# Reshaping a minibinder against a GTA-gp10 family protein

The target is a GTA-gp10 family protein from an unclassified Sphingomonas, and the sequence shown may be just one domain of it.

Target sequence: MATANGEVSFEVDGTRHTLRYGINELCRLEDRLDIDVTAIAQKMAAGLNMRTLRTIFACGLGGDVGDEAAGTIINGVGLQIAGELVGEAMQAAFPSAEGKAQKPVKKPAGTGSTS

The site is mostly helical, with nonpolar side chains lying alongside glutamines and glutamates. A 94-residue minibinder meets it with three helices and a loop.

Starting binder sequence: SKKLIKKIKKLAKKIAKSFVDKIKDISPSLTLVLAFVFGYFAFYLENGKDSSSFSKDFFKKEMDRAKKIAKEKGNEKLEKLIEELKKLVEEFLN

The two are predicted to dock like this:
């Protein structure tokens, strides 16, 4: 389930989780990796690894969720779904110019999201 | 198919680095999304648990988005690299 504020929800073993990548989550990610967002992009382009994916996932879950708790959740949804959830949440948070031009605001003014 | 996966992985990393290093005037957040998508894709193929669970729709959507950005920035070479990756992935997923 996606919302207008860029959240993506999913369920693991009956427990509901929410991913988001707003400013606070990105700041947390910068702090955890000790590099800024541009350097994070360079790091991922050079080679994403499980450790980095786990930390990205943890930061998106919010609060004080640690890397190991995030890893357990990733095991629950599977690696493929975990990566897709992160990608969808980042896109919802950072909808480039075409995102705002095409979908959320044009015709369905009375609803928040198409999903 | 190990040769195809290696080729796909190498190309995906090249595309990700191109967006990070060579495409100017896109937001840092958009750059992060693109780097994640291509980095994750290469990572997932390298750790290849089950290709049948790979989401064609997610990948196709992101490839089309990335190609559009490359076209808007006038980078024809990057457009062609993305199209080549798309074809290789379709071959891999059969």
């Amino acid at each position: 389930m996606a919302t207008a504020n860029g959240e993506v929800s999913f369920e693991v073993d009956g427990t509901r989780h929410t991913l988001r990548y707003g400013i606070n989550e990105l700041c947390r990610l910068e702090d955890r990796l000790d590099i800024d967002v541009t350097a994070i992009a360079q790091k991922m382009a050079a080679g994403l690894n499980m450790r980095t994916l786990r930390t990205i996932f943890a930061c998106g879950l919010g609060g004080d969720v640690g890397d190991e708790a995030a890893g357990t959740i990733i095991n629950g949804v599977g690696l493929q779904i975990a990566g897709e959830l992160v990608g969808e949440a980042m896109q919802a948070a950072f909808p480039s110019a075409e995102g705002k031009a095409q979908k959320p605001v044009k015709k369905p003014a009375g609803t928040g999201s198409t999903s | 198919s190990k040769k195809l996966i290696k080729k796909i992985k190498k190309l995906a990393k090249k595309i990700a680095k191109s967006f990070v290093d060579k495409i100017k005037d896109i937001s840092p957040s958009l750059t992060l999304v693109l780097a994640f998508v291509f980095g994750y894709f290469a990572f997932y193929l390298e750790n290849g648990k089950d290709s049948s669970s790979f989401s064609k729709d997610f990948f196709k959507k992101e490839m089309d988005r990335a190609k559009k950005i490359a076209k808007e920035k006038g980078n024809e070479k990057l457009e062609k690299l993305i199209e080549e990756l798309k074809k290789l992935v379709e071959e891999f997923l059969n």

All structures and binding outcomes here are computed predictions, and none has been measured. Each variant makes two replacements in the template, meaning the best binder so far, and is compared with it. The starting design is the first template.

## 1. L32V/K68Y

Q: What happens when L32V/K68Y shortens a leucine in the binder's second helix and puts a tyrosine in its third?

A: A large predicted loss follows. Binder Leu32 lies against target Val37, Ile40, Ala41, Met44 and Met90, whereas binder Lys68 has no lasting contact. The variant cannot be placed reliably on the target. Valine may be too short for this nonpolar patch, although the tyrosine could share the blame. The template stays.

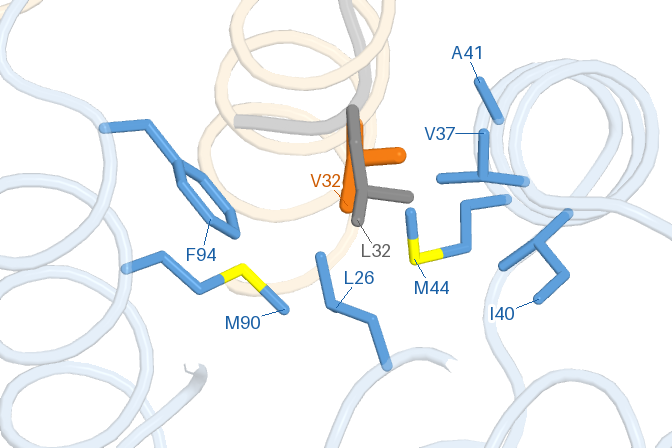
L32V, with the variant laid onto the template's pose, shows the old side chain in gray, the new in orange, and target residues including Val37, Met44 and Met90 in blue. Here and below, any dashes link polar atoms that lie close in one sampled model; the text goes by what most predictions agree on, which may be fewer bonds.

## 2. L30E/E62Y

Q: How does the binder fare with L30E/E62Y, which adds a glutamate to the second helix and trades one for tyrosine in the third?

A: It makes a predicted gain. Binder Glu62 hydrogen-bonds to target Gln91, while the new tyrosine rests against that glutamine and hydrogen-bonds to target Glu88. A ring tipped with a hydroxyl plausibly suits this polar stretch. Binder Leu32 loses target Ile40. Position 30 has no steady contact before or after, though an indirect contribution remains possible. Both replacements enter the template.

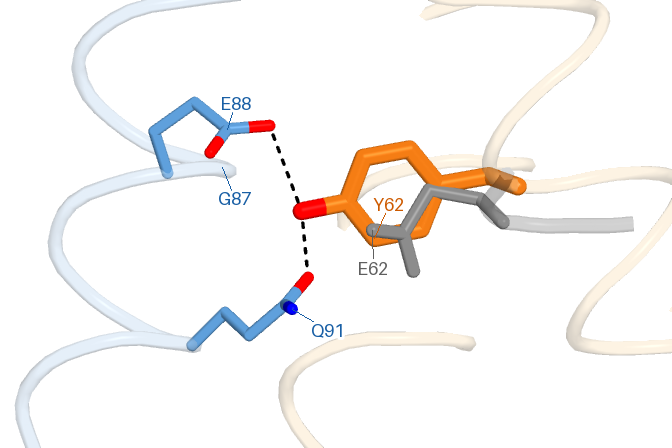
E62Y is shown beside target Gly87, Glu88 and Gln91.

## 3. S52T/F54S

Q: What comes of S52T/F54S, both in the binder's loop?

A: The prediction hardly moves. Neither old residue steadily engages the target. Now binder Thr52 grazes target Gln80 and binder Ser54 hydrogen-bonds to it, while binder Tyr40 loses target Leu48. A new hydrogen bond may bring little when it merely replaces one to water. The template is kept.

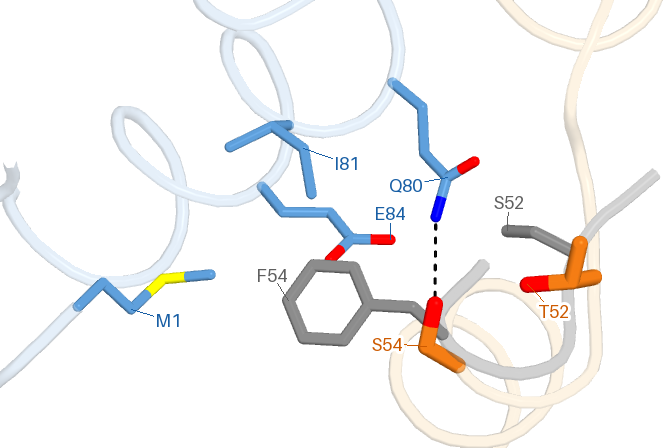
S52T/F54S appears with target Gln80, Ile81 and Glu84.

## 4. F54I/R65E

Q: Does F54I/R65E, removing a loop ring and reversing a charge in the third helix, matter?

A: Predicted binding stays about level. Binder Ile54 brushes target Gln80, where the phenylalanine has no lasting contact, and binder Glu65 gives up the arginine's faint touch on target Gln91. Binder Tyr40 again loses target Leu48. Neither replaced position seems to carry much in this template, which stays.

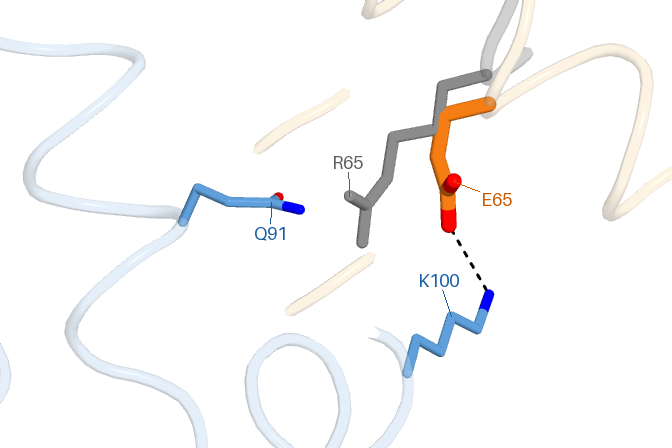
R65E is drawn with target Gln91 and Lys100.

## 5. D50H/F58V

Q: And if D50H/F58V puts histidine in the loop and valine in the third helix?

A: The predicted loss is large, and the variant is dropped. In the template, binder Phe58 leans on target Glu84, and binder Asp50 has no regular partner on the target. No dependable arrangement emerges for the variant, so its contacts cannot be read. Valine's shorter reach and poorer fit to helices are possible causes, but the histidine is not tested separately.

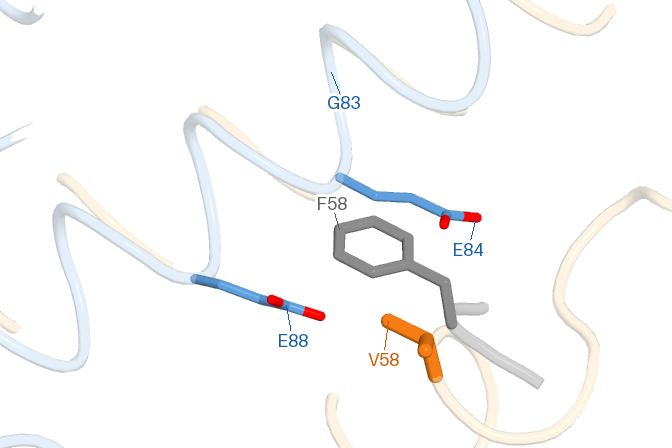
F58V is shown with target Gly83, Glu84 and Glu88.

## 6. K13E/K17R

Q: What does K13E/K17R do in the binder's first helix?

A: It leaves the prediction essentially unchanged. Binder Lys13 contacts target Ala46 and hydrogen-bonds to its backbone, whereas glutamate only skims target Ala45, Ala46 and Gly47. Meanwhile, binder Arg17 settles against target Ala45 and Ala46, where lysine only grazes the former. The two effects may cancel, or both may be small. Neither replacement is kept.

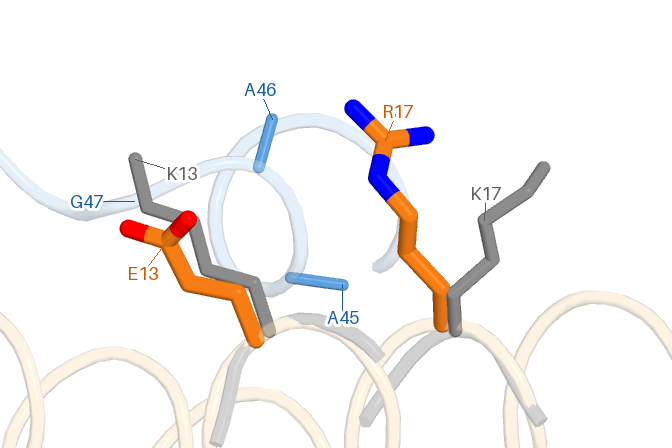
K13E/K17R appears beside target Ala45, Ala46 and Gly47.

## 7. A35Y/N47M

Q: How does the second helix take the larger side chains of A35Y/N47M?

A: With a large predicted loss. Binder Ala35 sits against target Ala41 and Met44, and binder Asn47 just reaches target Leu79. The variant has no trustworthy position on the target. Where a methyl group already meets the opposing helix, a tyrosine ring probably lacks room, although methionine may also contribute. The template stands.

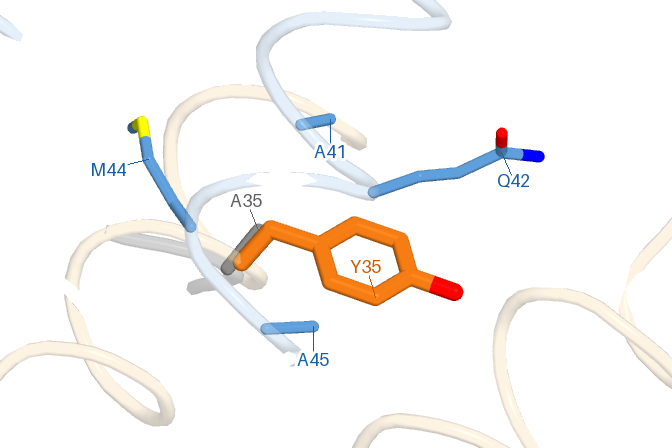
A35Y is drawn with target Ala41, Gln42, Met44 and Ala45.

## 8. K13E/Y62W

Q: Where does K13E/Y62W lead, pairing the earlier charge reversal with a bigger ring?

A: To no appreciable predicted change. Binder Glu13 still contacts target Ala46 but lacks lysine's hydrogen bond to its backbone. Binder Trp62 stays against target Gln91 without tyrosine's hydrogen bond to target Glu88. Neither bond appears essential, suggesting that aromatic bulk matters more at position 62 than the hydroxyl does. The template retains Lys13 and Tyr62.

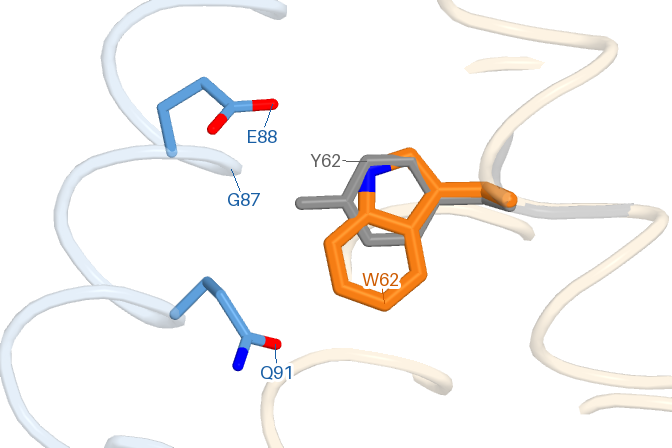
Y62W is shown near target Gly87, Glu88 and Gln91.

## 9. F58K/R65H

Q: What should we expect from F58K/R65H, which brings a lysine near the target's glutamates?

A: The result is a predicted loss. Binder Lys58 forms a salt bridge with target Glu88 in place of the ring's contact with target Glu84, but binder Lys61 loses its own bridge to Glu88. Binder Ser55 also loses its hydrogen bond to target Glu84, and binder Ala35 leaves target Met44, though binder Leu32 regains target Ile40. Binder His65 grazes target Ala97 and Glu98 instead of Gln91. The new charge pair seems merely to displace an existing one, and the template stays.

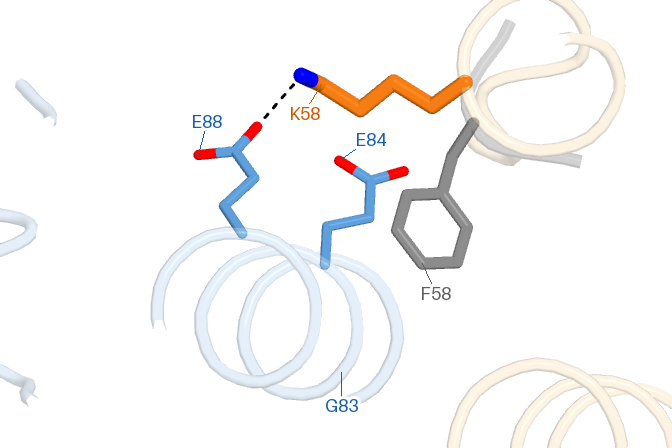
F58K appears with target Gly83, Glu84 and Glu88.

## 10. L32K/F43Y

Q: What if L32K/F43Y adds a charge and a hydroxyl to the second helix?

A: There is a predicted loss, so neither is adopted. Binder Leu32 contacts target Leu26, Val37, Ala41, Met44 and Met90, of which lysine keeps only Leu26. Binder Tyr43 retains phenylalanine's contacts with target Leu48, Asn49, Met50 and Leu79 but loses Leu53, and binder Tyr40 loses target Leu48. Polar groups are costly to bury, which may explain the retreat from these nonpolar surfaces.

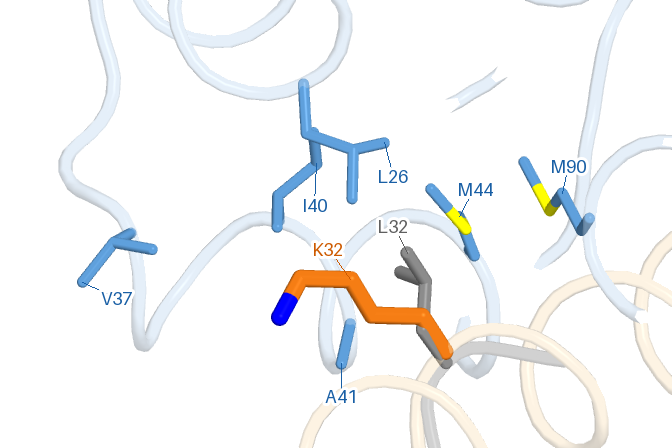
L32K is drawn with target residues including Leu26, Val37, Met44 and Met90.

## 11. S29N/Y44F

Q: How does S29N/Y44F, toward opposite ends of the second helix, compare?

A: It brings a predicted gain and becomes the template. Binder Asn29 lies against target Phe94, as serine does. Binder Phe44 keeps tyrosine's contact with target Gln80 and adds Leu79, while binder Ala35 loses target Met44. Shedding the hydroxyl may help the ring sit beside the leucine, but these modest contact changes do not settle which replacement helps.

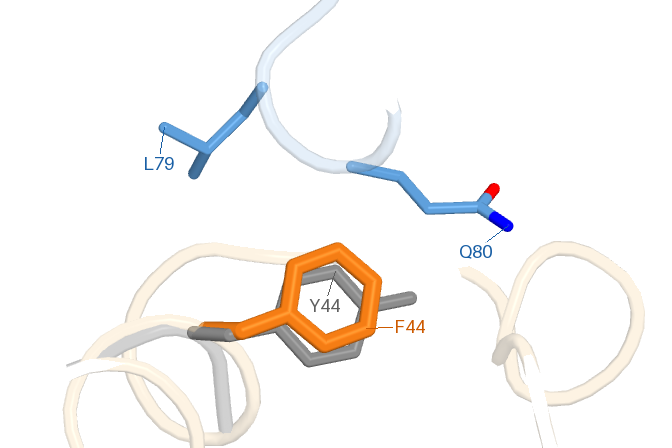
Y44F is shown beside target Leu79 and Gln80.

## 12. V33A/L34N

Q: What follows when V33A/L34N shrinks one second-helix residue and makes its neighbor polar?

A: A large predicted loss, which the contacts do not explain. Binder Ala33 keeps valine's contact with target Met90 and adds Gln91. Binder Asn34 brushes that glutamine, where leucine has no steady contact, and binder Leu32 gains target Ile40. Perhaps Leu34 supports the binder's own fold, which asparagine, polar and poorly suited to helices, could disturb. The template is unchanged.

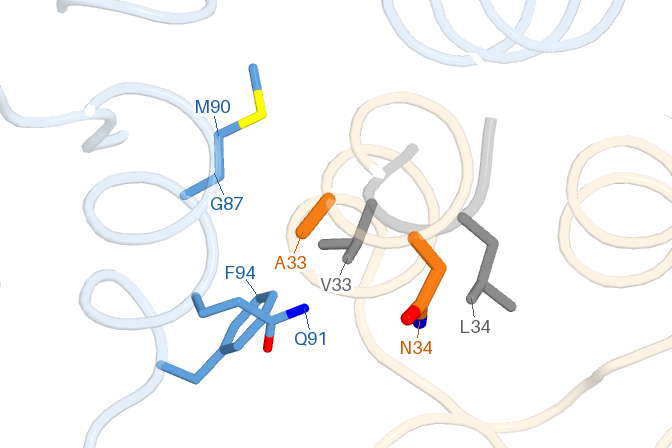
V33A/L34N appears with target Gly87, Met90, Gln91 and Phe94.

## 13. G39S/Y40F

Q: What is the effect of G39S/Y40F, adding one hydroxyl and removing another midway along the second helix?

A: The pair earns a predicted gain. Binder Gly39 only skims target Met44 and Leu48, whereas serine rests against Met44. Binder Tyr40 hydrogen-bonds to the backbone of target Leu79 and Gln80 and contacts Gly83. Phenylalanine forgoes those bonds and nestles among target Leu48, Leu53, Leu79 and Gly83. Fuller nonpolar packing may outweigh the lost bonds, though either replacement could be responsible. Both are carried forward.

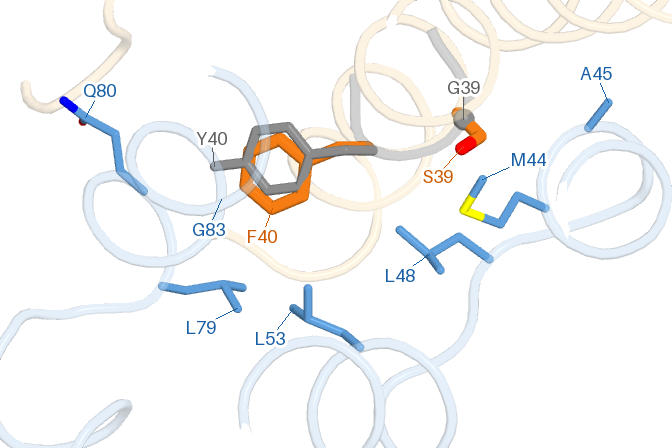
G39S/Y40F is drawn with target residues including Met44, Leu48, Leu53 and Leu79.

## 14. V33T/S53M

Q: Does anything shift with V33T/S53M, one in the second helix and one in the loop?

A: Predicted binding is much the same. Binder Thr33, similar in shape to valine, keeps target Met90 and adds Gln91. Binder Met53 preserves the backbone hydrogen bond to target Gln80 but loses serine's side-chain bond. Binder Phe43, Ser55 and Arg65 lose interactions with target Leu53, Gln80 and Gln91, respectively, apparently at little net cost. The template remains.

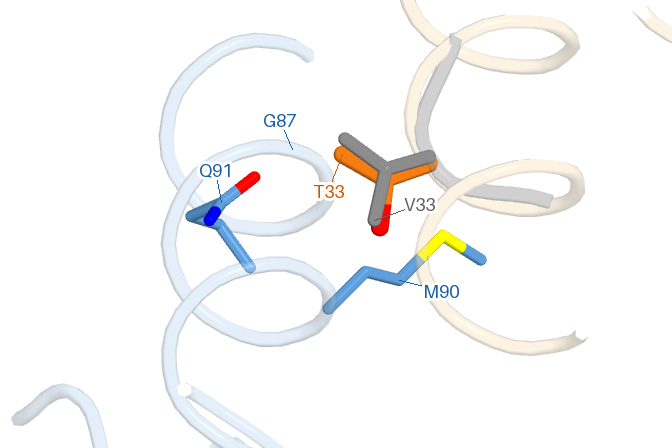
V33T is shown with target Gly87, Met90 and Gln91.

## 15. F58S/Y62V

Q: What happens when F58S/Y62V exchanges two third-helix rings for smaller side chains?

A: The variant suffers a large predicted loss and is set aside. Binder Phe58 covers target Glu84 and Glu88, and binder Tyr62 both contacts and hydrogen-bonds to the latter. The serine hardly reaches target Glu88, and the valine only brushes target Gln91. Binder Ser55 also lets go of target Gln80 and Glu84, and binder Lys61 loses its salt bridge to target Glu88. The rings may help hold these neighboring interactions in place.

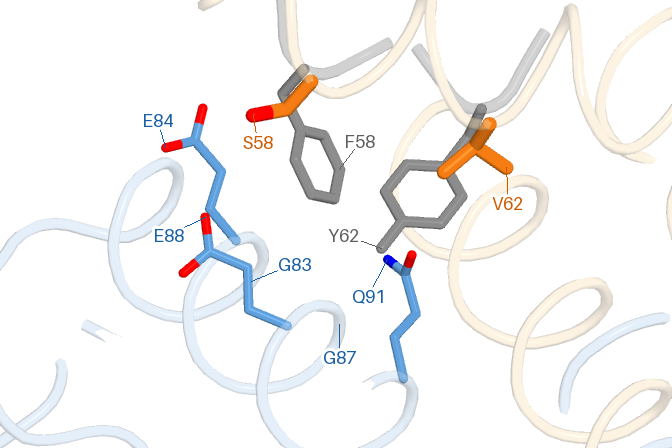
F58S/Y62V appears with target residues including Glu84, Glu88 and Gln91.

## 16. E30D/F36I

Q: How does E30D/F36I fare, shortening an acid and swapping a ring for a branched chain in the second helix?

A: It produces a large predicted loss. Binder position 30 still has no lasting contact. Binder Phe36 spans target Met44, Leu48, Leu53, Gly83, Val86, Gly87 and Met90, while isoleucine reaches only Met44, Ile56 and Met90. Binder Leu32 trades target Met44 for Ile40, and binder Phe43 loses target Asn49 and Leu53. New contacts from binder Ser39 to target Leu48 and binder Tyr62 to target Gly87's backbone do not compensate. The target's glycines probably leave a hollow that a flat ring fills better. The template stays.

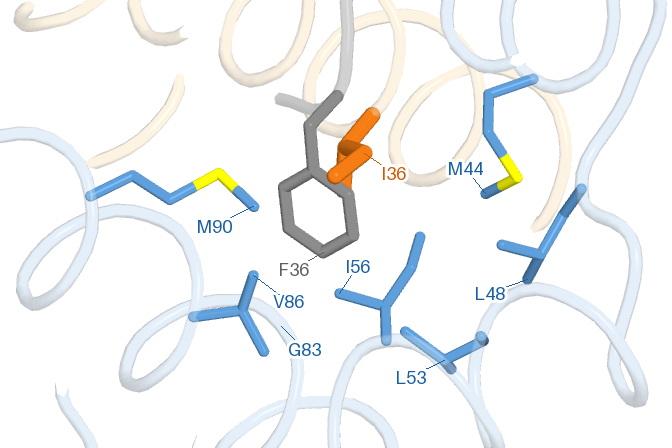
F36I is drawn with target residues including Met44, Ile56, Gly83 and Met90.

## What this target wants from a binder

The best design is variant 13, which combines L30E/E62Y, S29N/Y44F and G39S/Y40F. It shows a large predicted gain over the start, and its interface is modelled with confidence.

Final binder sequence: SKKLIKKIKKLAKKIAKSFVDKIKDISPNETLVLAFVFSFFAFFLENGKDSSSFSKDFFKKYMDRAKKIAKEKGNEKLEKLIEELKKLVEEFLN

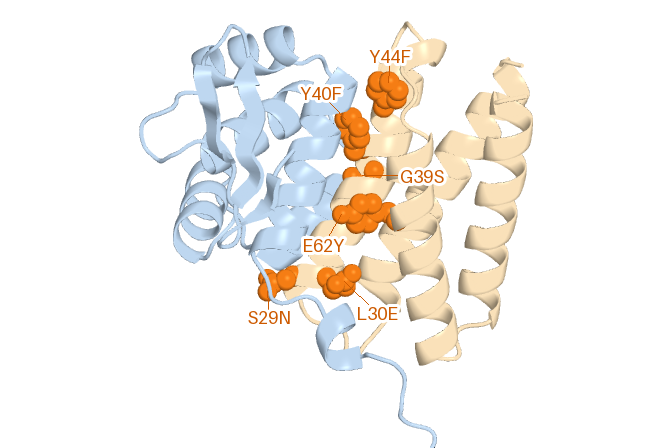
The final complex shows the target in pale blue and the binder in pale orange, with side chains that differ from the start as orange spheres.

The predictions favor a largely nonpolar face on the binder's second helix. Binder Leu32 covers target Val37, Met44 and Met90, and binder Phe36 lies over target Gly83 and Gly87. Phenylalanines at binder positions 40, 43 and 44 meet the patch formed by target Leu48, Leu53 and Leu79. Small residues suit binder positions 35 and 39, while binder Asn29 rests against target Phe94.

Along the target's polar stretch, the predictions favor aromatic rings at binder positions 58 and 62, accompanied by hydrogen bonds and salt bridges to target Gln80, Glu84 and Glu88. Binder positions 13, 17, 52, 53, 54 and 65 appear more tolerant.

Because the replacements come in pairs, lessons about single positions remain inferences. With that caution, the predictions favor designs that avoid shortening or charging binder Leu32, enlarging Ala35, removing the ring of Phe36 or Phe58, or shrinking Val33 while making Leu34 polar.